# Reviewing minibinder mutations against an acylphosphatase

The target is an acylphosphatase from a Vulcanimicrobiota bacterium, possibly one domain of the full protein. The binder is a 90-residue minibinder.

Target sequence: MRERRNVRIRGGVQGVFFRATVRRIASRYDVHGFVRNVGTDVVEIEAEGAAEVVNAFIADVLAHPPPGARIDDLRSEAVAVLRETGFCVKADLRMRAGE

Starting binder: SSNKIIARAAENIARAILYFMIMIEGQDVLAPKEKEALEKLLKRAKKLAKSEEGRKVLEEQLKELKKRAKGKSPAVEEVIKKLEEILKER

Computed backbone of the complex, before any changes:
């Protein structure tokens, strides 16, 4: 079953090559989507693929954070499948009011 | 300072295990790729538990992980059982 998941990792996760690390790990899985910075302290990942593959990909990311990273909080939710191809680093998303 | 580095790594892996448990909630068994992912997580936890600093953090985090795992599923209970076994070996 194809799923898409949005994962937000909060902490000391910017400025430590987290996005590059996620992109590199993604190349080992059949997953599609993106990674980007949000505000000053969040890395957002959207990953789409077979559910067990998405789970394994995210687990691998969390098992191997780049040196210097600190993970303070994780949020995950299922989102609509987009049938994207590829996995890319997207432009930063600036912080929204109320976050 | 090396104590703080080990403690942070142990905190990171405990959160990774928590997230893994959330992803698999409700499952009776782990799929093959999920089993592989769990073994990677447990291998890192075992390595960190060789130090007193890492073991202390992981034992503290285990209490919260066990609360989270209660009544969820056989796959989630298996994660807790394997983590407990690693921490008991010392």
């Amino acid at each position: 079953m194809r799923e898409r998941r949005n994962v937000r990792i909060r902490g000391g996760v910017q400025g430590v090559f987290f996005r590059a690390t996620v992109r590199r790990i993604a190349s080992r899985y059949d997953v599609h989507g993106f990674v980007r910075n949000v505000g000053t302290d969040v890395v957002e990942i959207e990953a789409e693929g077979a559910a067990e593959v998405v789970n394994a990909f995210i687990a691998d990311v969390l098992a191997h954070p780049p040196p210097g990273a600190r993970i303070d909080d994780l949020r995950s939710e299922a989102v609509a499948v987009l049938r994207e191809t590829g996995f890319c680093v997207k432009a930063d998303l600036r912080m929204r009011a109320g976050e | 300072s090396s104590n703080k580095i080990i403690a942070r790594a142990a905190e990171n892996i405990a959160r990774a295990i928590l997230y893994f448990m959330i992803m698999i909630e409700g499952q009776d068994v782990l799929a093959p790729k999920e089993k592989e992912a769990l073994e990677k997580l447990l291998k890192r936890a075992k390595k960190l538990a060789k130090s007193e600093e890492g073991r202390k953090v992981l034992e503290e985090q285990l209490k919260e992980l066990k609360k989270r795992a209660k009544g969820k599923s056989p796959a989630v209970e298996e994660v807790i059982k394997k983590l407990e076994e690693i921490l008991k070996e010392r």

The site spans a target helix from A51 to A63, the following loop, a strand from R70 to S76, and R5 on another strand. The binder meets it with its first two helices and their connecting loop. All structures and binding outcomes here are computed, and none is measured. Each trial mutates the template, meaning the best design so far.

## Trial 1: R15N and R44W

R15, on the binder's first helix, hydrogen-bonds to the backbone of target I71 and D72, while R44, on the second, bonds to that of target A63. The prediction for this pair is greatly weakened binding relative to the template. No reliable pose emerges, possibly because neither replacement reproduces arginine's long reach to the backbone.

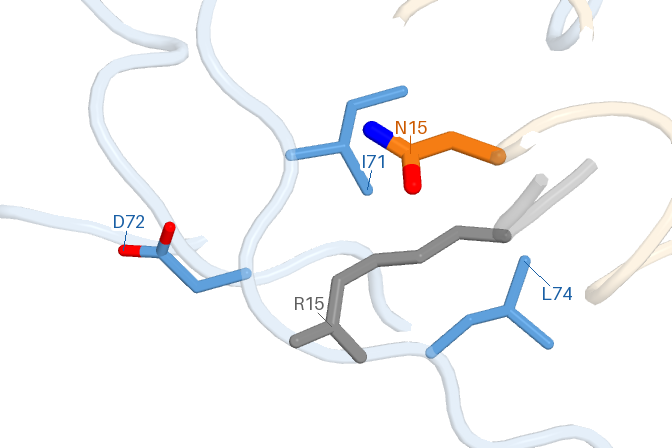
Binder mutation R15N, with the old side chain gray, the new one orange, and target I71, D72 and L74 blue. In every panel, a dashed line is a polar contact in that particular model; the text counts only contacts that most of the models share.

## Trial 2: I13E and A31E

Binder I13, on the first helix, rests against target A63, and A31, in the binder's loop, against target E52. The modelled interaction loses much of its strength against the template, and the binder's placement becomes uncertain. Burying a charge near A63 or bringing one acid beside another could each be responsible.

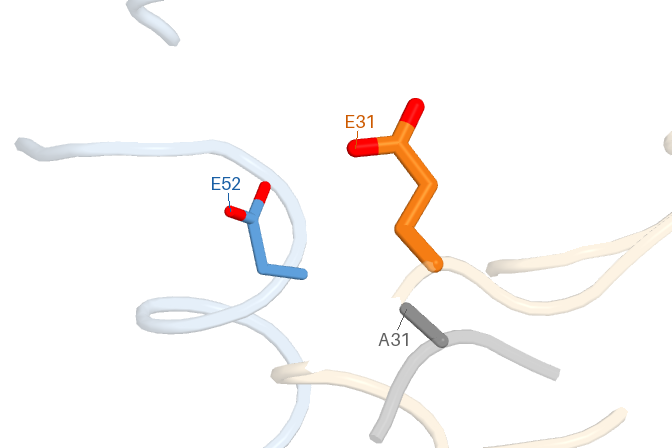
Binder mutation A31E beside target E52.

## Trial 3: N12F and E34L

Binder N12, on the first helix, hydrogen-bonds to the backbone of target A69 and I71. E34, on the second, touches target E52 and bonds to N55. Relative to the template, these mutations make a far poorer predicted binder, without a dependable pose. Neither new side chain can hydrogen-bond, which may explain the loss.

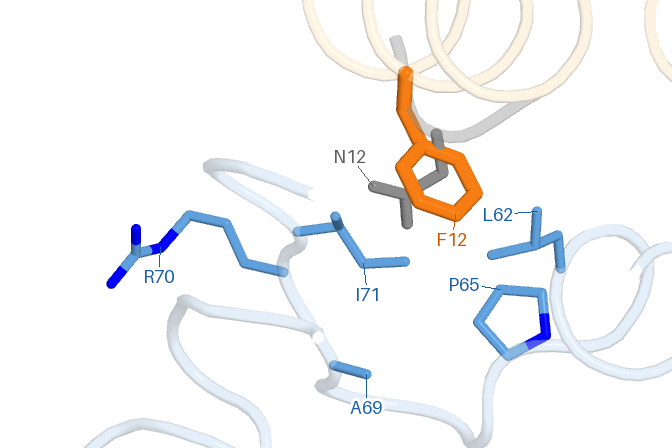
Binder mutation N12F near target L62, P65, A69, R70 and I71.

## Trial 4: Q27R and K40L

Q27, in the binder's loop, grazes target N55, and K40, on the second helix, forms a salt bridge with target D60. Predicted binding after these mutations is stronger, and both enter the template.

R27 still only brushes N55, while L40 lies against target D60 and H64. Leucine's packing may be worth more than a salt bridge that competes with water, although the two mutations' contributions cannot be separated.

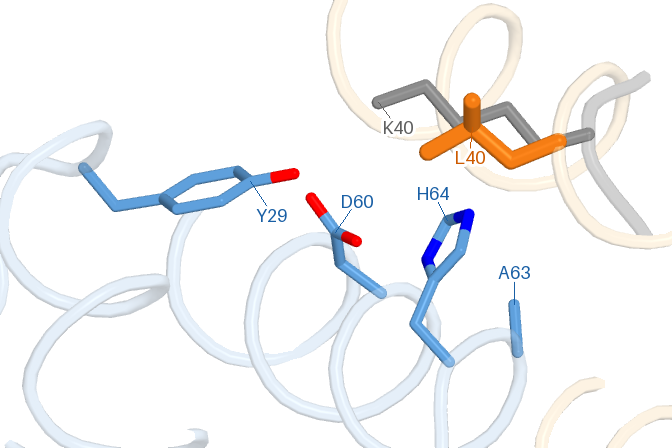
Binder mutation K40L with target Y29, D60, A63 and H64.

## Trial 5: A16L and E34R

Binder A16, on the first helix, sits against target L62, while binder E34 touches target E52 and hydrogen-bonds to N55. Computed binding is greatly weakened relative to the template, and the new contacts cannot be trusted. Leucine may crowd a tight spot, and arginine may disrupt the bond to N55.

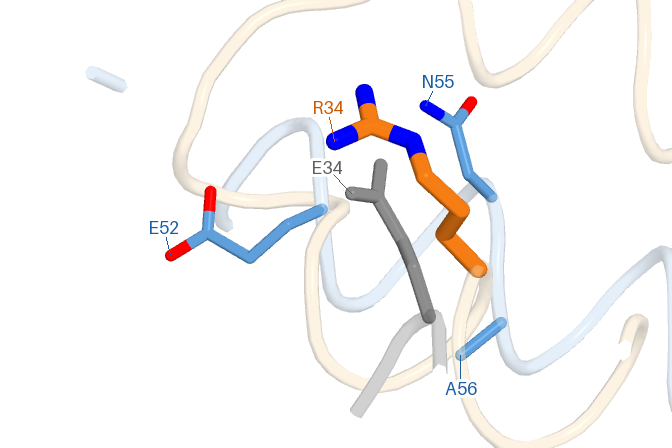
Binder mutation E34R, overlaid on the template's pose, with target E52, N55 and A56.

## Trial 6: Y19V

In the template, first-helix Y19 contacts target L62 and L74. The variant's predicted interaction gains strength over the template, so V19 is carried forward.

Valine keeps both leucine contacts. Binder R8 gains a salt bridge to target D72, and binder M23 and L41 reach target R5 and A59, respectively. Binder N12 loses its bond to target A69, and binder I13 and R15 lose some packing. A smaller hydrophobic side chain may let the helices settle more favorably.

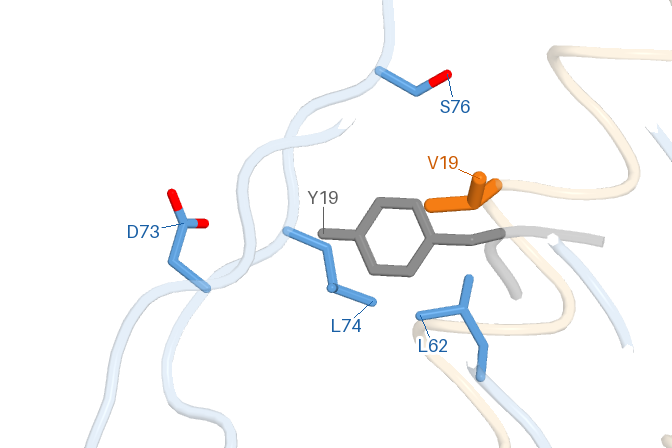
Binder mutation Y19V with target L62, D73, L74 and S76.

## Trial 7: A16Y

Binder A16 meets target L62 with only a methyl side chain. Relative to the template, A16Y is predicted to make a much poorer binder.

The pose shifts, with tyrosine touching target P65 and I71 and bonding to the A69 backbone. Other contacts form too, but binder R8 loses its salt bridge, and binder M23 leaves target R5 and N55. The ring seems to fit only by displacing the binder.

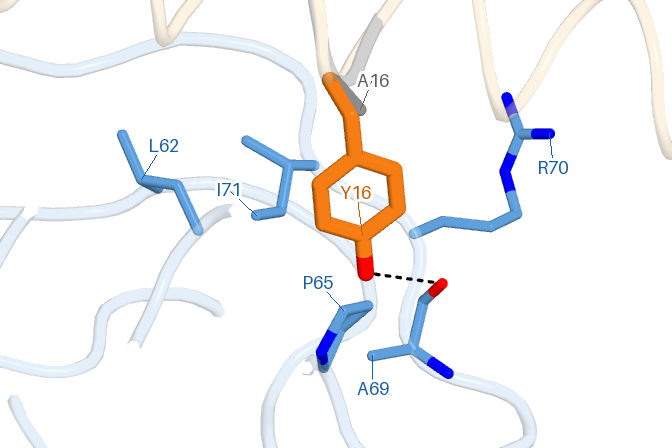
Binder mutation A16Y, with the template overlaid on the new pose, near target L62, P65, A69 and I71.

## Trial 8: N12D and F20W

On the binder's first helix, N12 now rests against target I71, and F20 against target A59. Modelled binding after the pair is stronger, and both mutations join the template.

D12 adds a hydrogen bond to the I71 backbone. W20 keeps A59, leans on target N55 and bonds to its backbone, using an indole NH that phenylalanine lacks. Binder R15 and M23 extend their contacts along the target strand, while binder V19 leaves L62. Either new hydrogen bond could contribute to the gain.

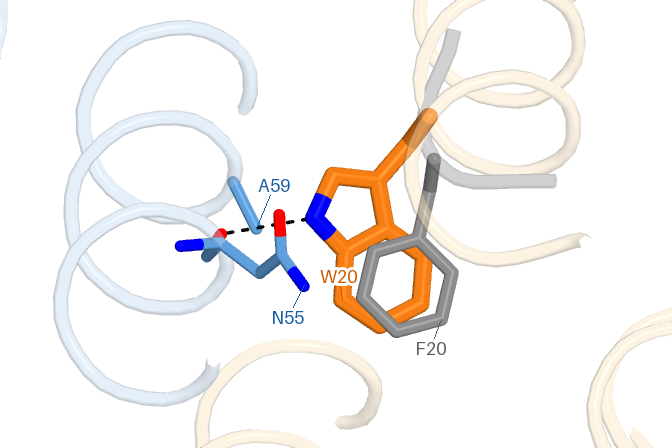
Binder mutation F20W with target N55 and A59.

## Trial 9: A14I and W20G

First-helix A14 has no lasting target contact, whereas binder W20 covers target N55 and A59. The predicted result is sharply weakened binding relative to the template, with no well-defined pose. Losing the indole and putting flexible glycine in a helix are plausible causes, though A14I may contribute.

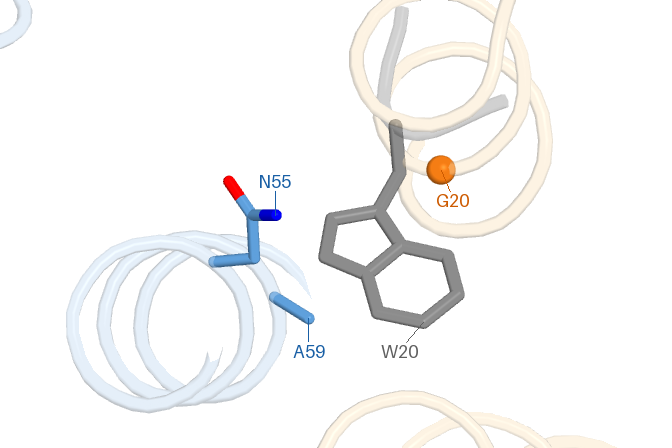
Binder mutation W20G with target N55 and A59.

## Trial 10: R27W and R44K

Binder R27 lightly touches target E52 and N55, and binder R44 lies against target A63 and P65. The computed interaction loses considerable strength against the template, leaving the arrangement unresolved. Lysine may pack less well than arginine's flat head, or tryptophan may crowd the loop, but the contacts do not settle this.

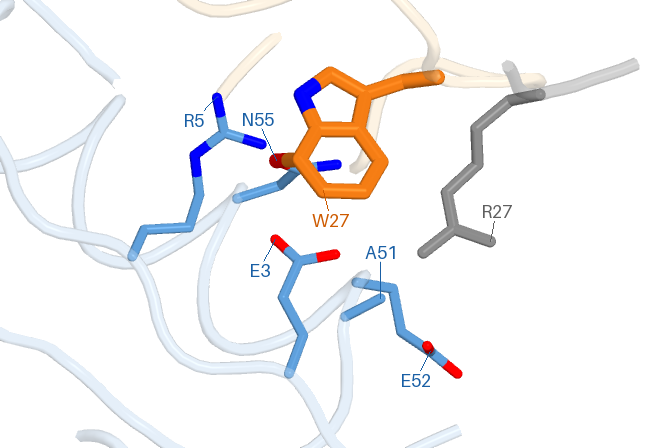
Binder mutation R27W near target R5, A51, E52 and N55.

## Trial 11: M23S and I24Q

On the binder's first helix, M23 fits among target R5, N55, I58 and S76, and I24 touches N55. Relative to the template, the pair makes a far poorer predicted binder that cannot be placed reliably. These polar replacements probably sacrifice useful nonpolar packing.

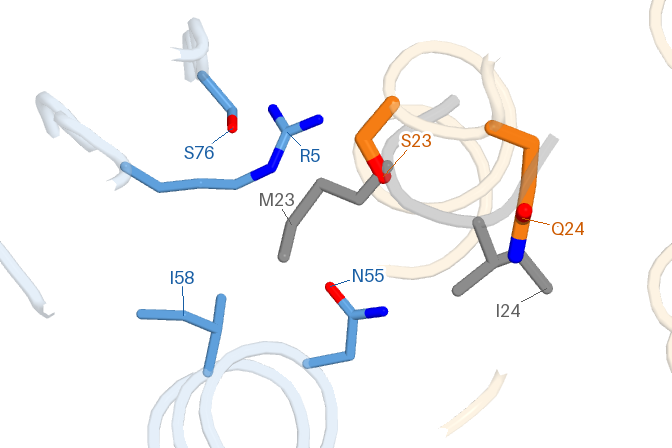
Binder mutations M23S and I24Q, overlaid on the template's pose, with target R5, N55, I58 and S76.

## Trial 12: A16P

Binder A16 still rests on target L62. Binding after A16P is expected to be much weaker, and no credible pose results. Proline lacks the backbone NH that a helix needs, so it probably distorts this closely packed stretch.

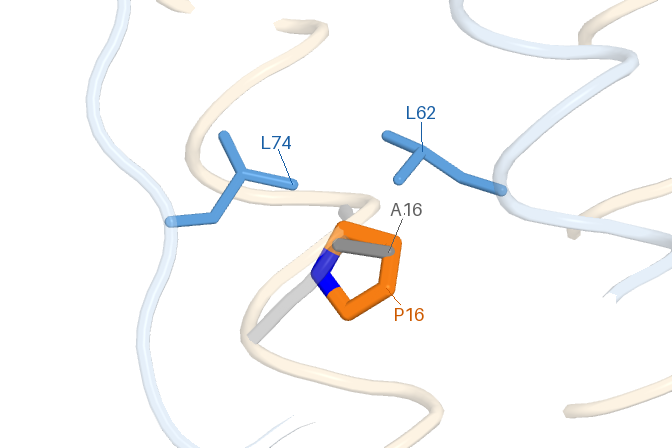
Binder mutation A16P with target L62 and L74.

## Trial 13: M23F

Binder M23 contacts target R5, N55, I58 and S76. The prediction for M23F is greatly weakened binding relative to the template.

Phenylalanine trades R5 for target V7 and keeps the rest, while binder K33 gains target V53. These contacts do not explain so large a loss, though a rigid ring may fit less comfortably than flexible methionine.

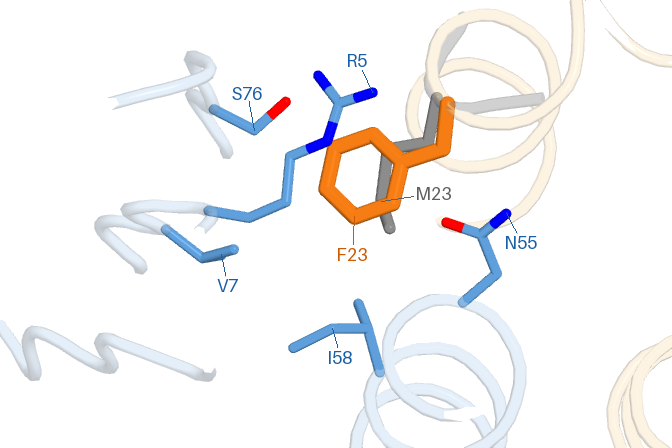
Binder mutation M23F with target R5, V7, N55, I58 and S76.

## Trial 14: I13V and L41N

Binder I13 now only skims target L62, while L41, on the second helix, covers target A59, L62 and A63. The modelled interaction loses much of the template's strength, and its geometry is uncertain. Placing polar asparagine on that hydrophobic patch seems the likelier cause, but I13V is not excluded.

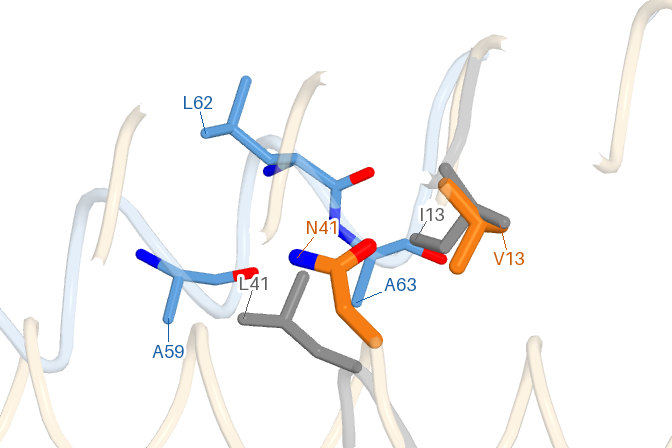
Binder mutations L41N and I13V, overlaid on the template's pose, with target A59, L62 and A63.

## Trial 15: A37M and L40G

On the binder's second helix, A37 meets target A56, and L40 meets target D60 and H64. Relative to the template, the variant is predicted to be a much poorer binder, with no clear placement. Methionine may be too bulky, while glycine removes side-chain packing and may loosen the helix.

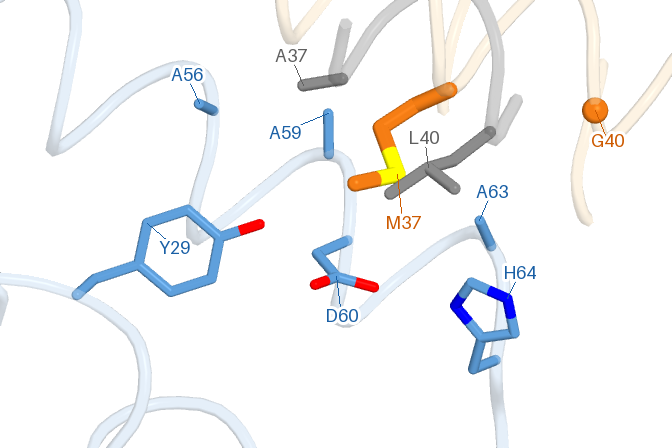
Binder mutations A37M and L40G near target A56, A59, D60 and H64.

## Trial 16: E34K

Binder E34 lies against target E52 and N55, hydrogen-bonding to the latter. Computed binding after E34K is far weaker, and no trustworthy pose remains. Charge alone would favor lysine beside E52, so glutamate's ability to accept a hydrogen bond may matter more. The leucine and arginine tried earlier also lack that ability.

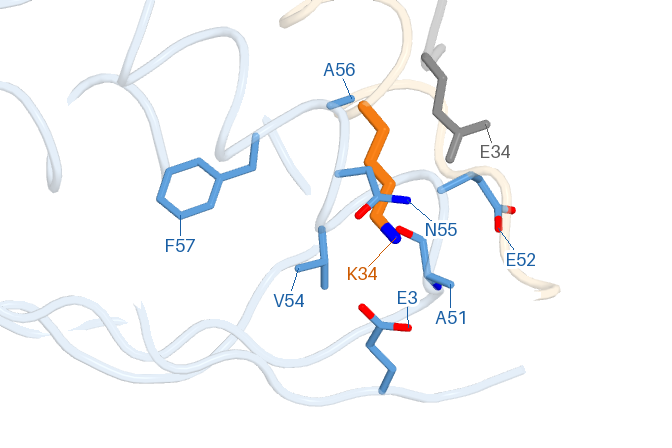
Binder mutation E34K, overlaid on the template's pose, near target E52, N55 and A56.

## Trial 17: D12A and M23Q

Binder D12 bonds to the backbone of target I71, and binder M23 sits among target R5, N55, I58 and S76. Predicted binding is sharply weakened relative to the template.

A12 hardly reaches I71. Q23 keeps R5 and hydrogen-bonds to S76 but leaves N55 and I58, and binder W20 and I24 also lose their packing against N55. The new bond apparently cannot offset the combined losses.

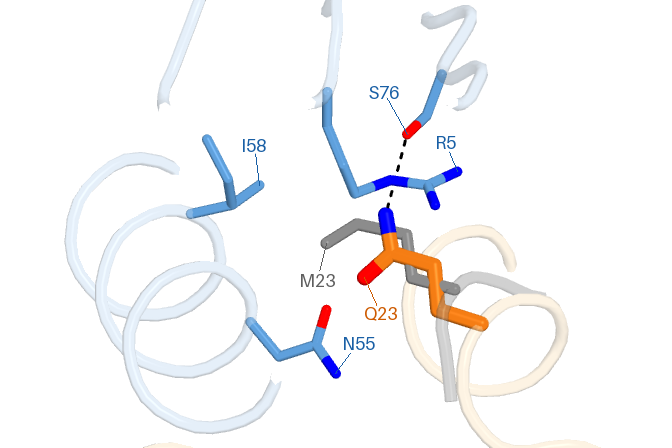
Binder mutation M23Q with target R5, N55, I58 and S76.

## The design with N12D, Y19V, F20W, Q27R and K40L

The best design is the template from trial 8, which is predicted to bind far better than the start and has a confidently modelled interface.

Final binder: SSNKIIARAAEDIARAILVWMIMIEGRDVLAPKEKEALELLLKRAKKLAKSEEGRKVLEEQLKELKKRAKGKSPAVEEVIKKLEEILKER

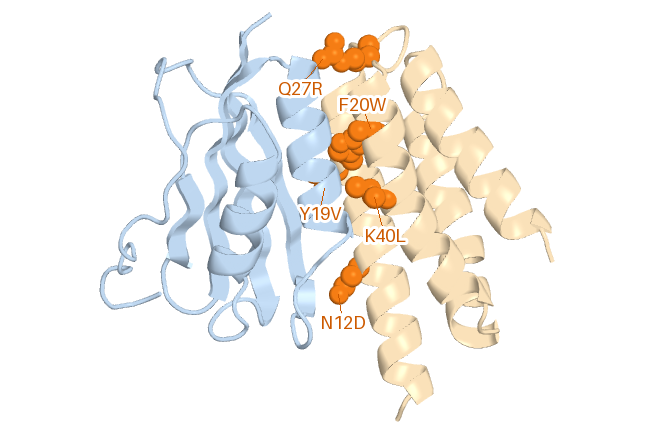
The final complex, with the target pale blue, the binder pale orange, and side chains that differ from the start as orange spheres.

The predictions favor a closely fitted hydrophobic center with hydrogen bonds at its edges. On the first helix, that means small A16 against target L62, compact V19 against target L74, and flexible M23 beside target I58. Single mutations support all three choices. On the second helix, small A37 and nonpolar L40 and L41 cover the target from A56 to H64, although their evidence comes from paired mutations.

Around that center, the favored design engages the target's I71 backbone through polar R8, D12 and R15, with R8 also pairing with target D72. Target N55 hydrogen-bonds with binder W20 and E34, and binder R44 rests on target A63 and P65.

The predictions argue most directly against tyrosine or proline at binder position 16, phenylalanine at 23 and lysine at 34. Paired trials also caution against glycine at helical contacts and polar replacements on hydrophobic patches. Overall, they appear to favor preserving the fit of both helices over adding an isolated hydrogen bond or complementary charge.